Reading the interface between a minibinder and an archaeal TRAM domain protein

The target is a TRAM domain-containing protein from Archaea, and the sequence shown may be just one domain of it. The site spans a face of beta strands, the neighboring loops and a stretch near the N-terminus, mixing acidic and nonpolar side chains.

Target sequence: MWTEQHRDPEPEPPVTEGEHRTVDITDIGDQDDGIARVERGYVVIVSNTELNERVKIEIIDVTPTVVFGDVIEREECYQ

The starting binder is a helical protein of 90 residues: SPKAILAALAEMLVEDVEETAELMKEMLEELDEGEVKEAGEEFAEFLKENPEARDLFMDLVVELLKKAKDENKKKFAKFANAVTEVLEKS

Backbone model:
């Protein structure tokens, strides 16, 4: 069937382990971890970040819904 | 029962994502890894029947992870993964 459901990409996260990605921190969790979103609403958790910060991260762990990363560079970002 | 709680949470999700996340956090803290996976699969079944709740699921995941203690983040991710896998395979 040639509908949106046969779109070739498998239901995979948009990132892979070891990849570098620039994200904007949109939320801070109760444990002071930063939370960002990437394509299709995937959630990224990154320690040692601040709200509205733009950071470059290394992807450490990828699961079907949630991604964990470590900061490797920091950029400032206007709110 | 877990099923009844999950059904109520799916309905509540449409009304208040943050409150739903708090209650779901409390439920998931009491579950082990196998129970968490099963709970996610059951929650996905309720989301299939409620498109409004399904559209809010990722917002729920964000709120849930914001409330999670560090020791529970992987377990809560496992819940979210179980939900997503069912929804994508259905």

All structures here are computed, and any gain, loss or preservation of binding is likewise a prediction rather than a measurement. Each trial mutates the reference, the highest-ranking design up to that point, and is compared with it.

What does Leu65Ala/Lys74Arg/Glu85Met do to the starting binder? It ranks lower and is set aside. In helix 4, the binder's Leu65 lies against target Val43, Ile45 and Val66, whereas alanine reaches only Ile45. In helix 5, Arg74 gains a salt bridge to target Asp61 and contact with Phe68, and position 85 stays peripheral. Lost nonpolar coverage plausibly outweighs the new charge pair.

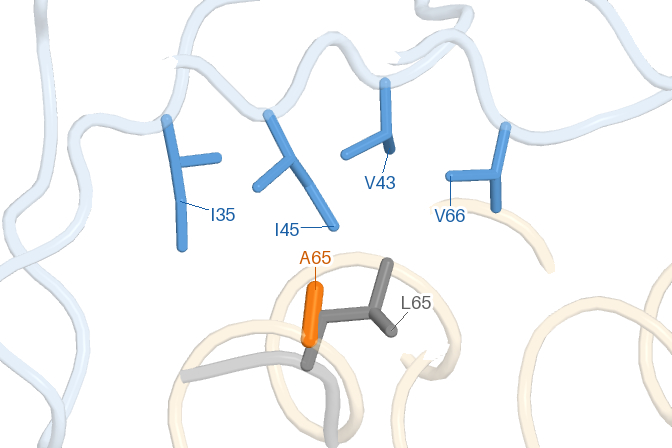
Leu65Ala beside target Val43, Ile45 and Val66, with the old side chain gray, the new one orange and target residues blue. Dashes in these pictures mark polar contacts in a single prediction; some don't hold up in repeat predictions, and the text doesn't count them.

How does Met58Arg/Asp70Asn/Asn81Asp fare? This design ranks higher and becomes the reference. In helix 4, residue 58 moves from target Thr65 to Gly41. In helix 5, Asn70 removes a negative charge near target Asp33 and hydrogen-bonds through its backbone to Gln31. Asp81 keeps the asparagine's hydrogen bonds to target Thr63 and Thr65 and adds one from its own backbone. Less repulsion and better hydrogen bonding may both contribute.

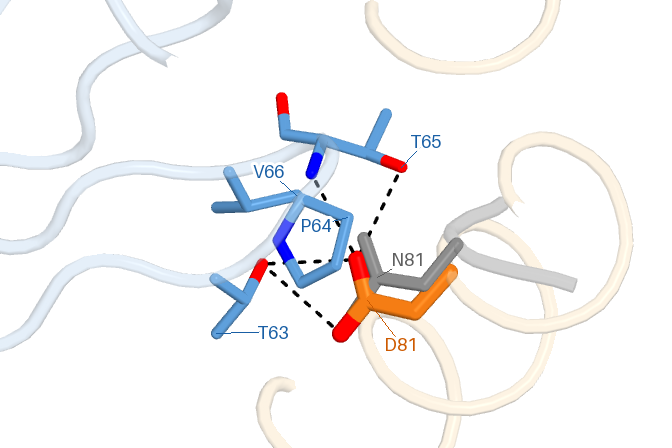
Asn81Asp beside the target loop from Thr63 to Val66.

What follows from Val61Asn/Lys66Ile/Ala77Tyr? The variant ranks far lower, with no reliable placement on the target. In the reference, Val61 touches target Val43 and Thr65, Lys66 pairs with target Asp27, and Ala77 sits against target Val66 and Phe68. A polar group on a nonpolar surface, a lost salt bridge or crowding by tyrosine could each be responsible.

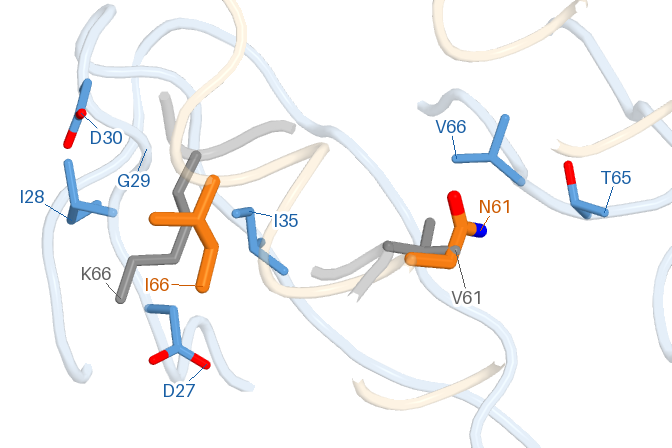
Lys66Ile and Val61Asn with target residues including Asp27, Ile35 and Thr65.

And Glu33Asp/Ala80Leu? The pair ranks higher and is carried forward. The binder's residue 33, in helix 3, makes no lasting contact in either form. Leu80 keeps alanine's contact and backbone hydrogen bond with target Thr65, and may cover that loop more fully. Binder residues 58 and 77 actually lose contacts, so the interface does not clearly explain the gain.

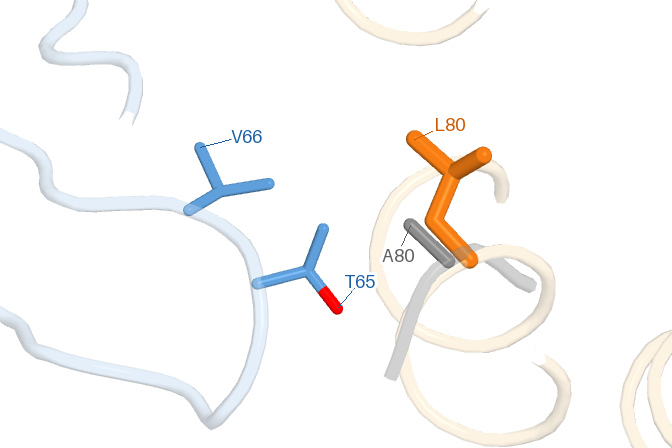
Ala80Leu next to target Thr65 and Val66.

Where does Arg58Met/Leu65Met/Val83Thr land? It ranks level with the reference, which stays. Residue 58 only grazes the target here, whether arginine or methionine, and residue 83 has no regular partner. Met65 gives up target Val66 but holds Ile45, suggesting that a flexible nonpolar chain can stand in for leucine.

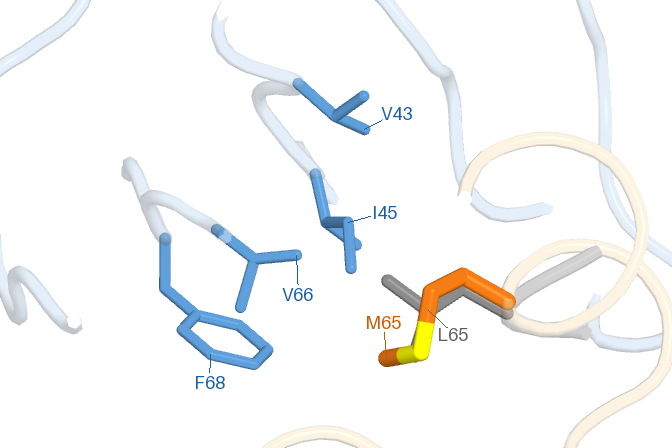
Leu65Met among target Val43, Ile45, Val66 and Phe68.

What comes of Lys66Asp/Lys69Ile/Glu88Ser? The ranking falls far lower, and the binding arrangement becomes uncertain. Aspartate at binder position 66 would put a negative charge where lysine paired with target Asp27, a likely source of repulsion. Lys69, in a loop, had only brushed target Gln31, and Glu88 lay near the like-charged target Glu10. The charge reversal is the main suspect, though it is not tested alone.

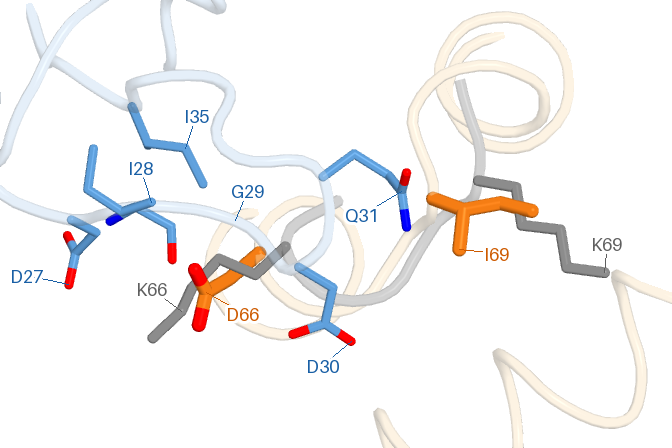
Lys66Asp and Lys69Ile near target Asp27, Asp30, Gln31 and Ile35.

How does the binder respond to Lys73Arg/Thr84Ser/Ser90Asp? It ranks far lower. Arg73 preserves the salt bridge to target Asp33 but trades Ile45 for Phe68. Ser84 loses threonine's hydrogen bond to target Thr65 and its contact with Pro64, while terminal residue 90 remains unengaged. Binder Val61, Lys66 and Asn70 also lose contacts, so these conservative-looking swaps appear to disturb both interface helices.

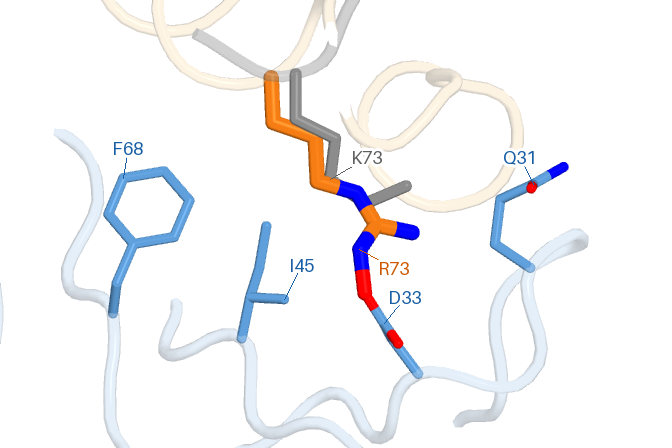
Lys73Arg with target Asp33, Ile45 and Phe68.

What about Thr84Met/Ser90His? This one ranks lower. Met84 rests against target Thr65, but it lacks threonine's hydroxyl and loses both the hydrogen bond and the contact with Pro64. Since residue 90 has no persistent contact before or after, position 84 is the likelier cause.

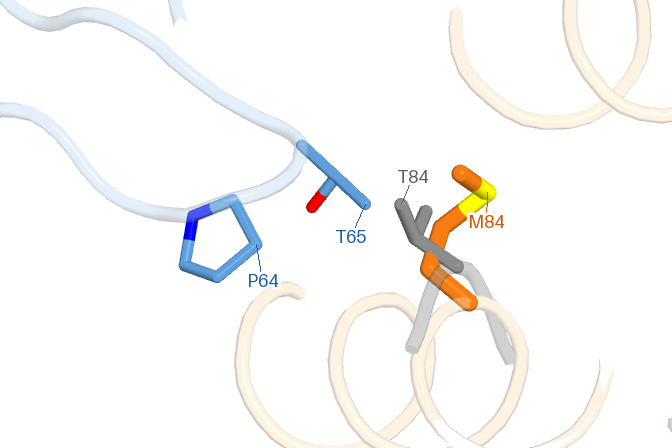
Thr84Met beside target Pro64 and Thr65.

What is the effect of Leu31Met/Asp55Ser? The rank is essentially unchanged, and neither mutation is kept. Binder residue 31 lies in a loop and residue 55 in helix 4. Neither engages the target consistently in either design, which fits the neutral result.

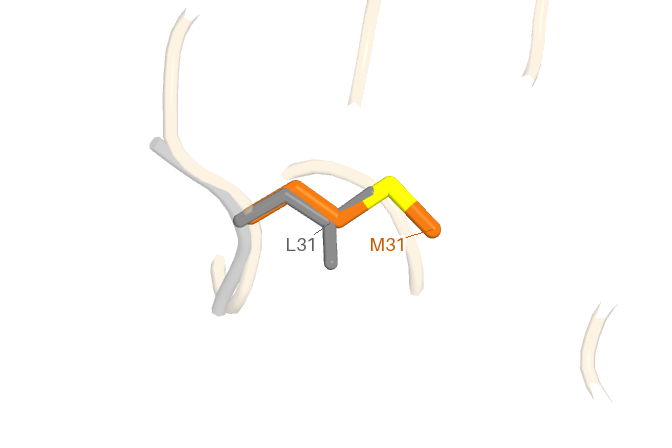
Leu31Met, with no target residue near enough to be drawn.

How does Lys66Ile/Lys67Thr compare? It ranks far lower. Ile66 still touches target Asp27 and Ile35 and keeps the backbone hydrogen bond with Asp30, but it cannot form the salt bridge. Residue 67 only skims target Asp30 either way. Binder Val61 also loses target Val43, and Asn70 its hydrogen bond to Gln31. Together with the earlier replacements of Lys66, this suggests that its positive charge matters.

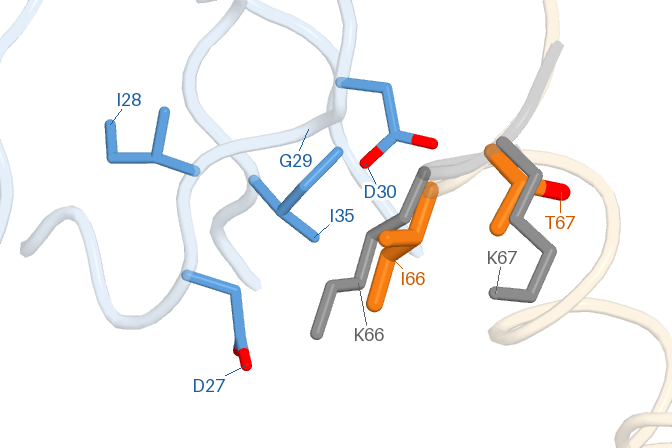
Lys66Ile and Lys67Thr near target Asp27, Asp30 and Ile35.

What happens with Leu65Ile/Thr84Ala? The design ranks lower. Ile65 retains leucine's contacts with target Ile45 and Val66, but Ala84 scarcely reaches target Thr65 and cannot hydrogen-bond through its side chain. The backbones of binder Leu80 and Asp81 lose their bonds to that threonine too. Thr84 seems to offer a fit and a hydroxyl that serine, methionine and alanine do not jointly supply.

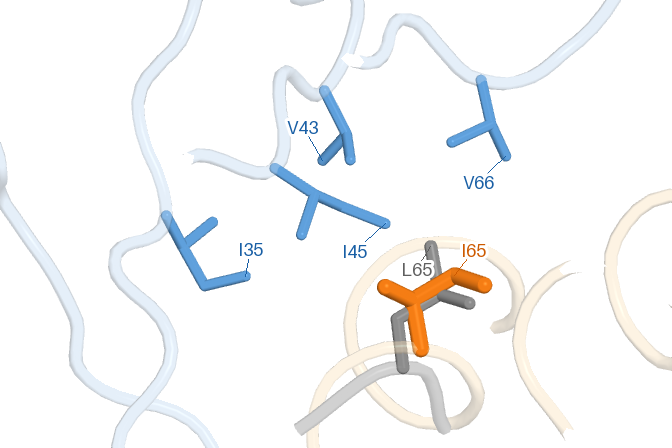
Leu65Ile among target Ile35, Val43, Ile45 and Val66.

Where does Glu41Lys/Lys78Leu/Asp81Asn place? Lower than the reference. Binder positions 41 and 78 have no stable target partners. Asn81 keeps its side-chain hydrogen bonds to the Thr63 and Thr65 loop of the target, but its own backbone bond disappears, and binder Lys74 loses target Asp61 and Phe68. This hints at a preference for aspartate, although the other mutations could act indirectly.

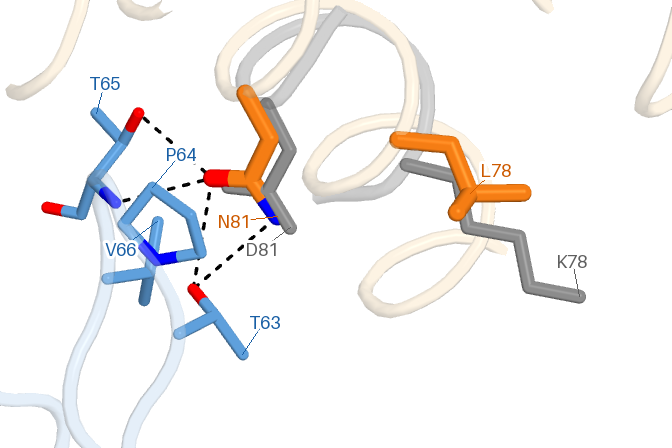
Asp81Asn and Lys78Leu near the target loop from Thr63 to Val66.

What does Ala10Val/Arg58Met/Leu65Met bring? The variant ranks about the same and is not adopted. Residue 10, in helix 1, is outside the interface, and Met58 is as marginal as the arginine. Met65 again holds target Ile45 without Val66, supporting the idea that methionine is tolerated there.

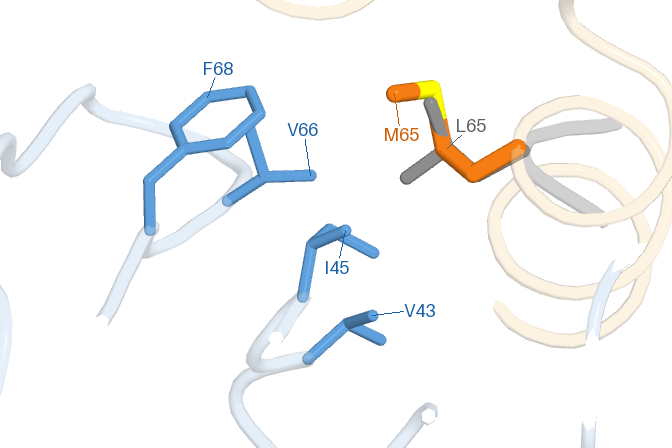
Leu65Met facing target Val43, Ile45, Val66 and Phe68.

How does Lys74Tyr/Asp81Tyr/Thr84Ile turn out? It ranks far lower, and no dependable complex emerges. The mutations remove Lys74's salt bridge to target Asp61 and the compact polar groups with which Asp81 and Thr84 bond to the target's threonine loop. Bulkier, more hydrophobic replacements probably cannot reproduce that geometry, though their separate costs are unknown.

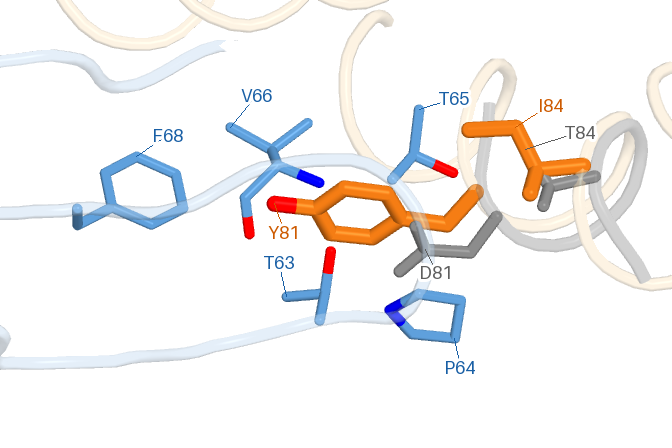
Asp81Tyr and Thr84Ile, laid onto the earlier design's pose, beside target Thr63, Pro64 and Thr65.

What results from Val62Pro/Asn70Met? A lower rank. Pro62 still meets target Val43, but proline lacks the amide hydrogen a helix normally uses and may distort helix 4. Met70 stays against target Gln31 without the backbone hydrogen bond. Binder Lys73 shifts from target Ile45 to Phe68, Ala77 gains Phe68, and Thr84 loses Pro64, suggesting a less favorable seating.

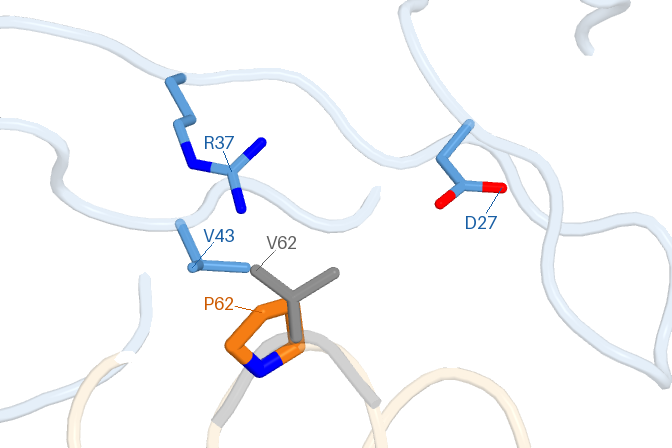
Val62Pro near target Asp27, Arg37 and Val43.

And what of Asp55Ser/Leu65Met/Glu88Ala? It ranks higher, making it the new reference. Ala88 removes a negative charge near target Glu10 and rests on Pro11, Ser55 meets target His6, and Met65 holds Ile45. The binder's Arg54 also gains a salt bridge to target Asp8, and Phe57 reaches Pro9. Since Asp55Ser and Leu65Met appeared earlier in neutral trials, Glu88Ala or the combination may be what lets the target's acidic N-terminal stretch approach.

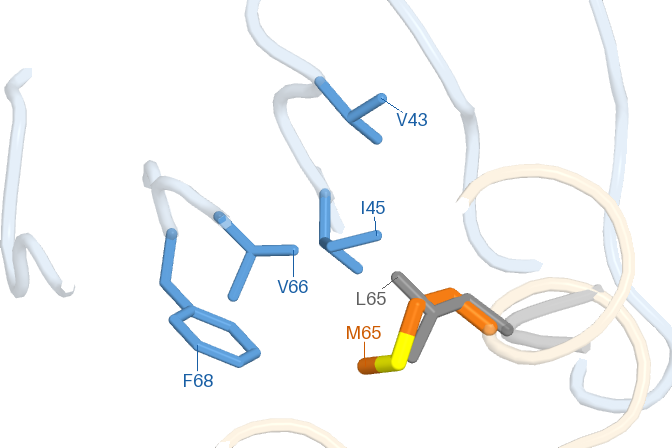
Leu65Met with target Val43, Ile45, Val66 and Phe68.

How does Ser55Gln/Ala77Asp/Asp81Glu do? It ranks far lower, and the model cannot place it with confidence. Gln55 enlarges the residue beside target His6, Asp77 brings a charge close to the nonpolar target Val66, and Glu81 lengthens the side chain that bonded to target Thr63 and Thr65. A buried charge or a misplaced carboxylate could explain the drop.

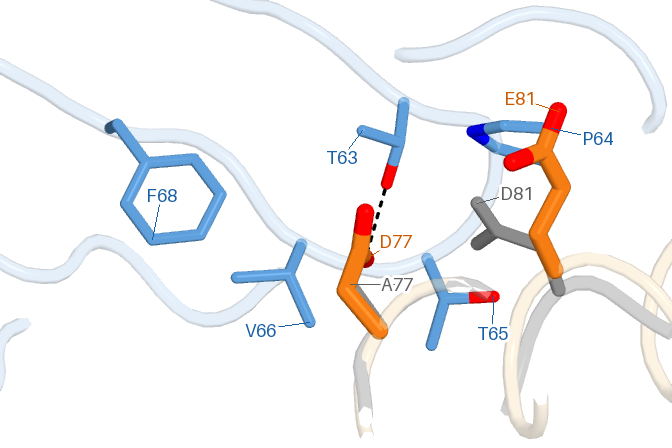
Asp81Glu and Ala77Asp near target Thr63, Thr65, Val66 and Phe68.

What does Met65Gln/Asp81His produce? This variant ranks far lower, without a trustworthy bound position. Glutamine puts a polar amide where methionine lay on target Ile45, and histidine replaces the small carboxylate at the target's threonine loop with a ring. Either mismatch might be enough.

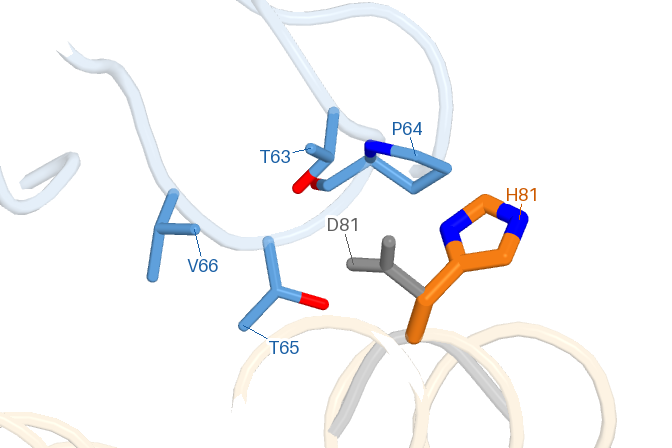
Asp81His, laid onto the earlier design's pose, beside the target loop from Thr63 to Val66.

What is the outcome of Arg54Ser/Ala77Pro? The design ranks far lower. Ser54 loses the salt bridge to target Asp8, and Pro77 loses alanine's faint contact with target Val66 and may bend helix 5. Binder Phe57 and Arg58 leave target Pro9 for Thr65 and Tyr42, and Met65 leaves Ile45. A new salt bridge from binder Asp59 to target Arg37 apparently does not compensate.

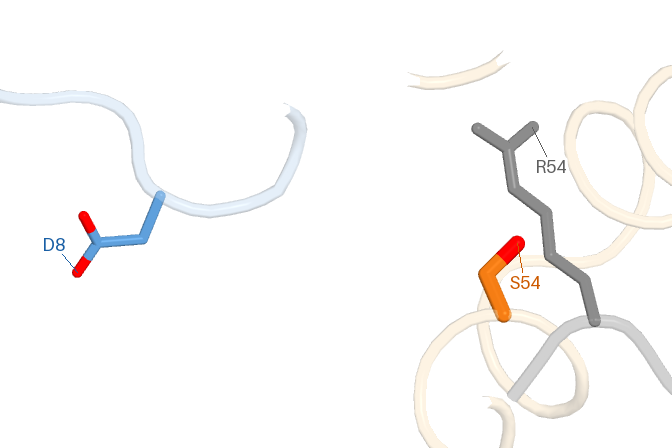
Arg54Ser beside target Asp8.

The best design overall carries Glu33Asp/Asp55Ser/Met58Arg/Leu65Met/Asp70Asn/Ala80Leu/Asn81Asp/Glu88Ala. It ranks far higher than the start, and its predicted interface is confident.

Final sequence: SPKAILAALAEMLVEDVEETAELMKEMLEELDDGEVKEAGEEFAEFLKENPEARSLFRDLVVELMKKAKNENKKKFAKFLDAVTEVLAKS

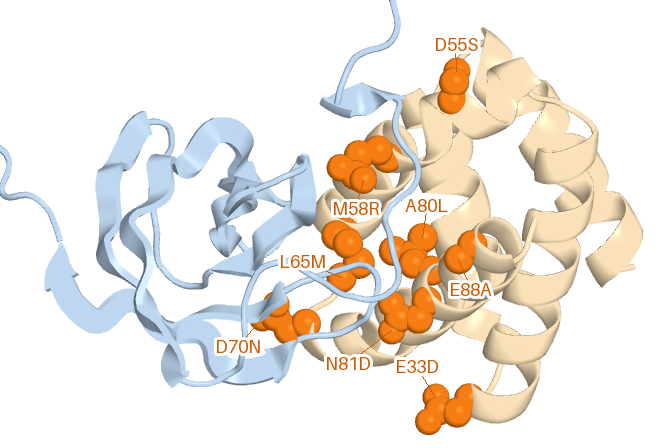
The final complex, with the target pale blue, the binder pale orange and side chains that differ from the start as orange spheres.

So what does this target want from a binder? The predictions favor positive side chains on helices 4 and 5 facing its aspartates: Lys66 at target Asp27 above all, along with Arg54 at Asp8, Lys73 at Asp33 and Lys74 at Asp61. They favor nonpolar binder residues over the strands, with Val61 on target Val43 and leucine or methionine at position 65 on Ile45. At the target's Thr63 and Thr65 loop, they favor the short hydrogen-bonding side chains of Asp81 and Thr84, with Leu80 alongside. Uncharged Ser55, Asn70 and Ala88 suit the acidic surroundings, and in the final model binder Arg58 bonds to target backbone while Phe57 lies on Pro9.

Most of these preferences are inferred from combined mutations. With that limit, the predictions argue against acidic groups facing target Asp27, Asp33 or Glu10, polar residues at binder positions 61 and 65, larger side chains at 77 and 81, replacing Thr84, and proline within either interface helix.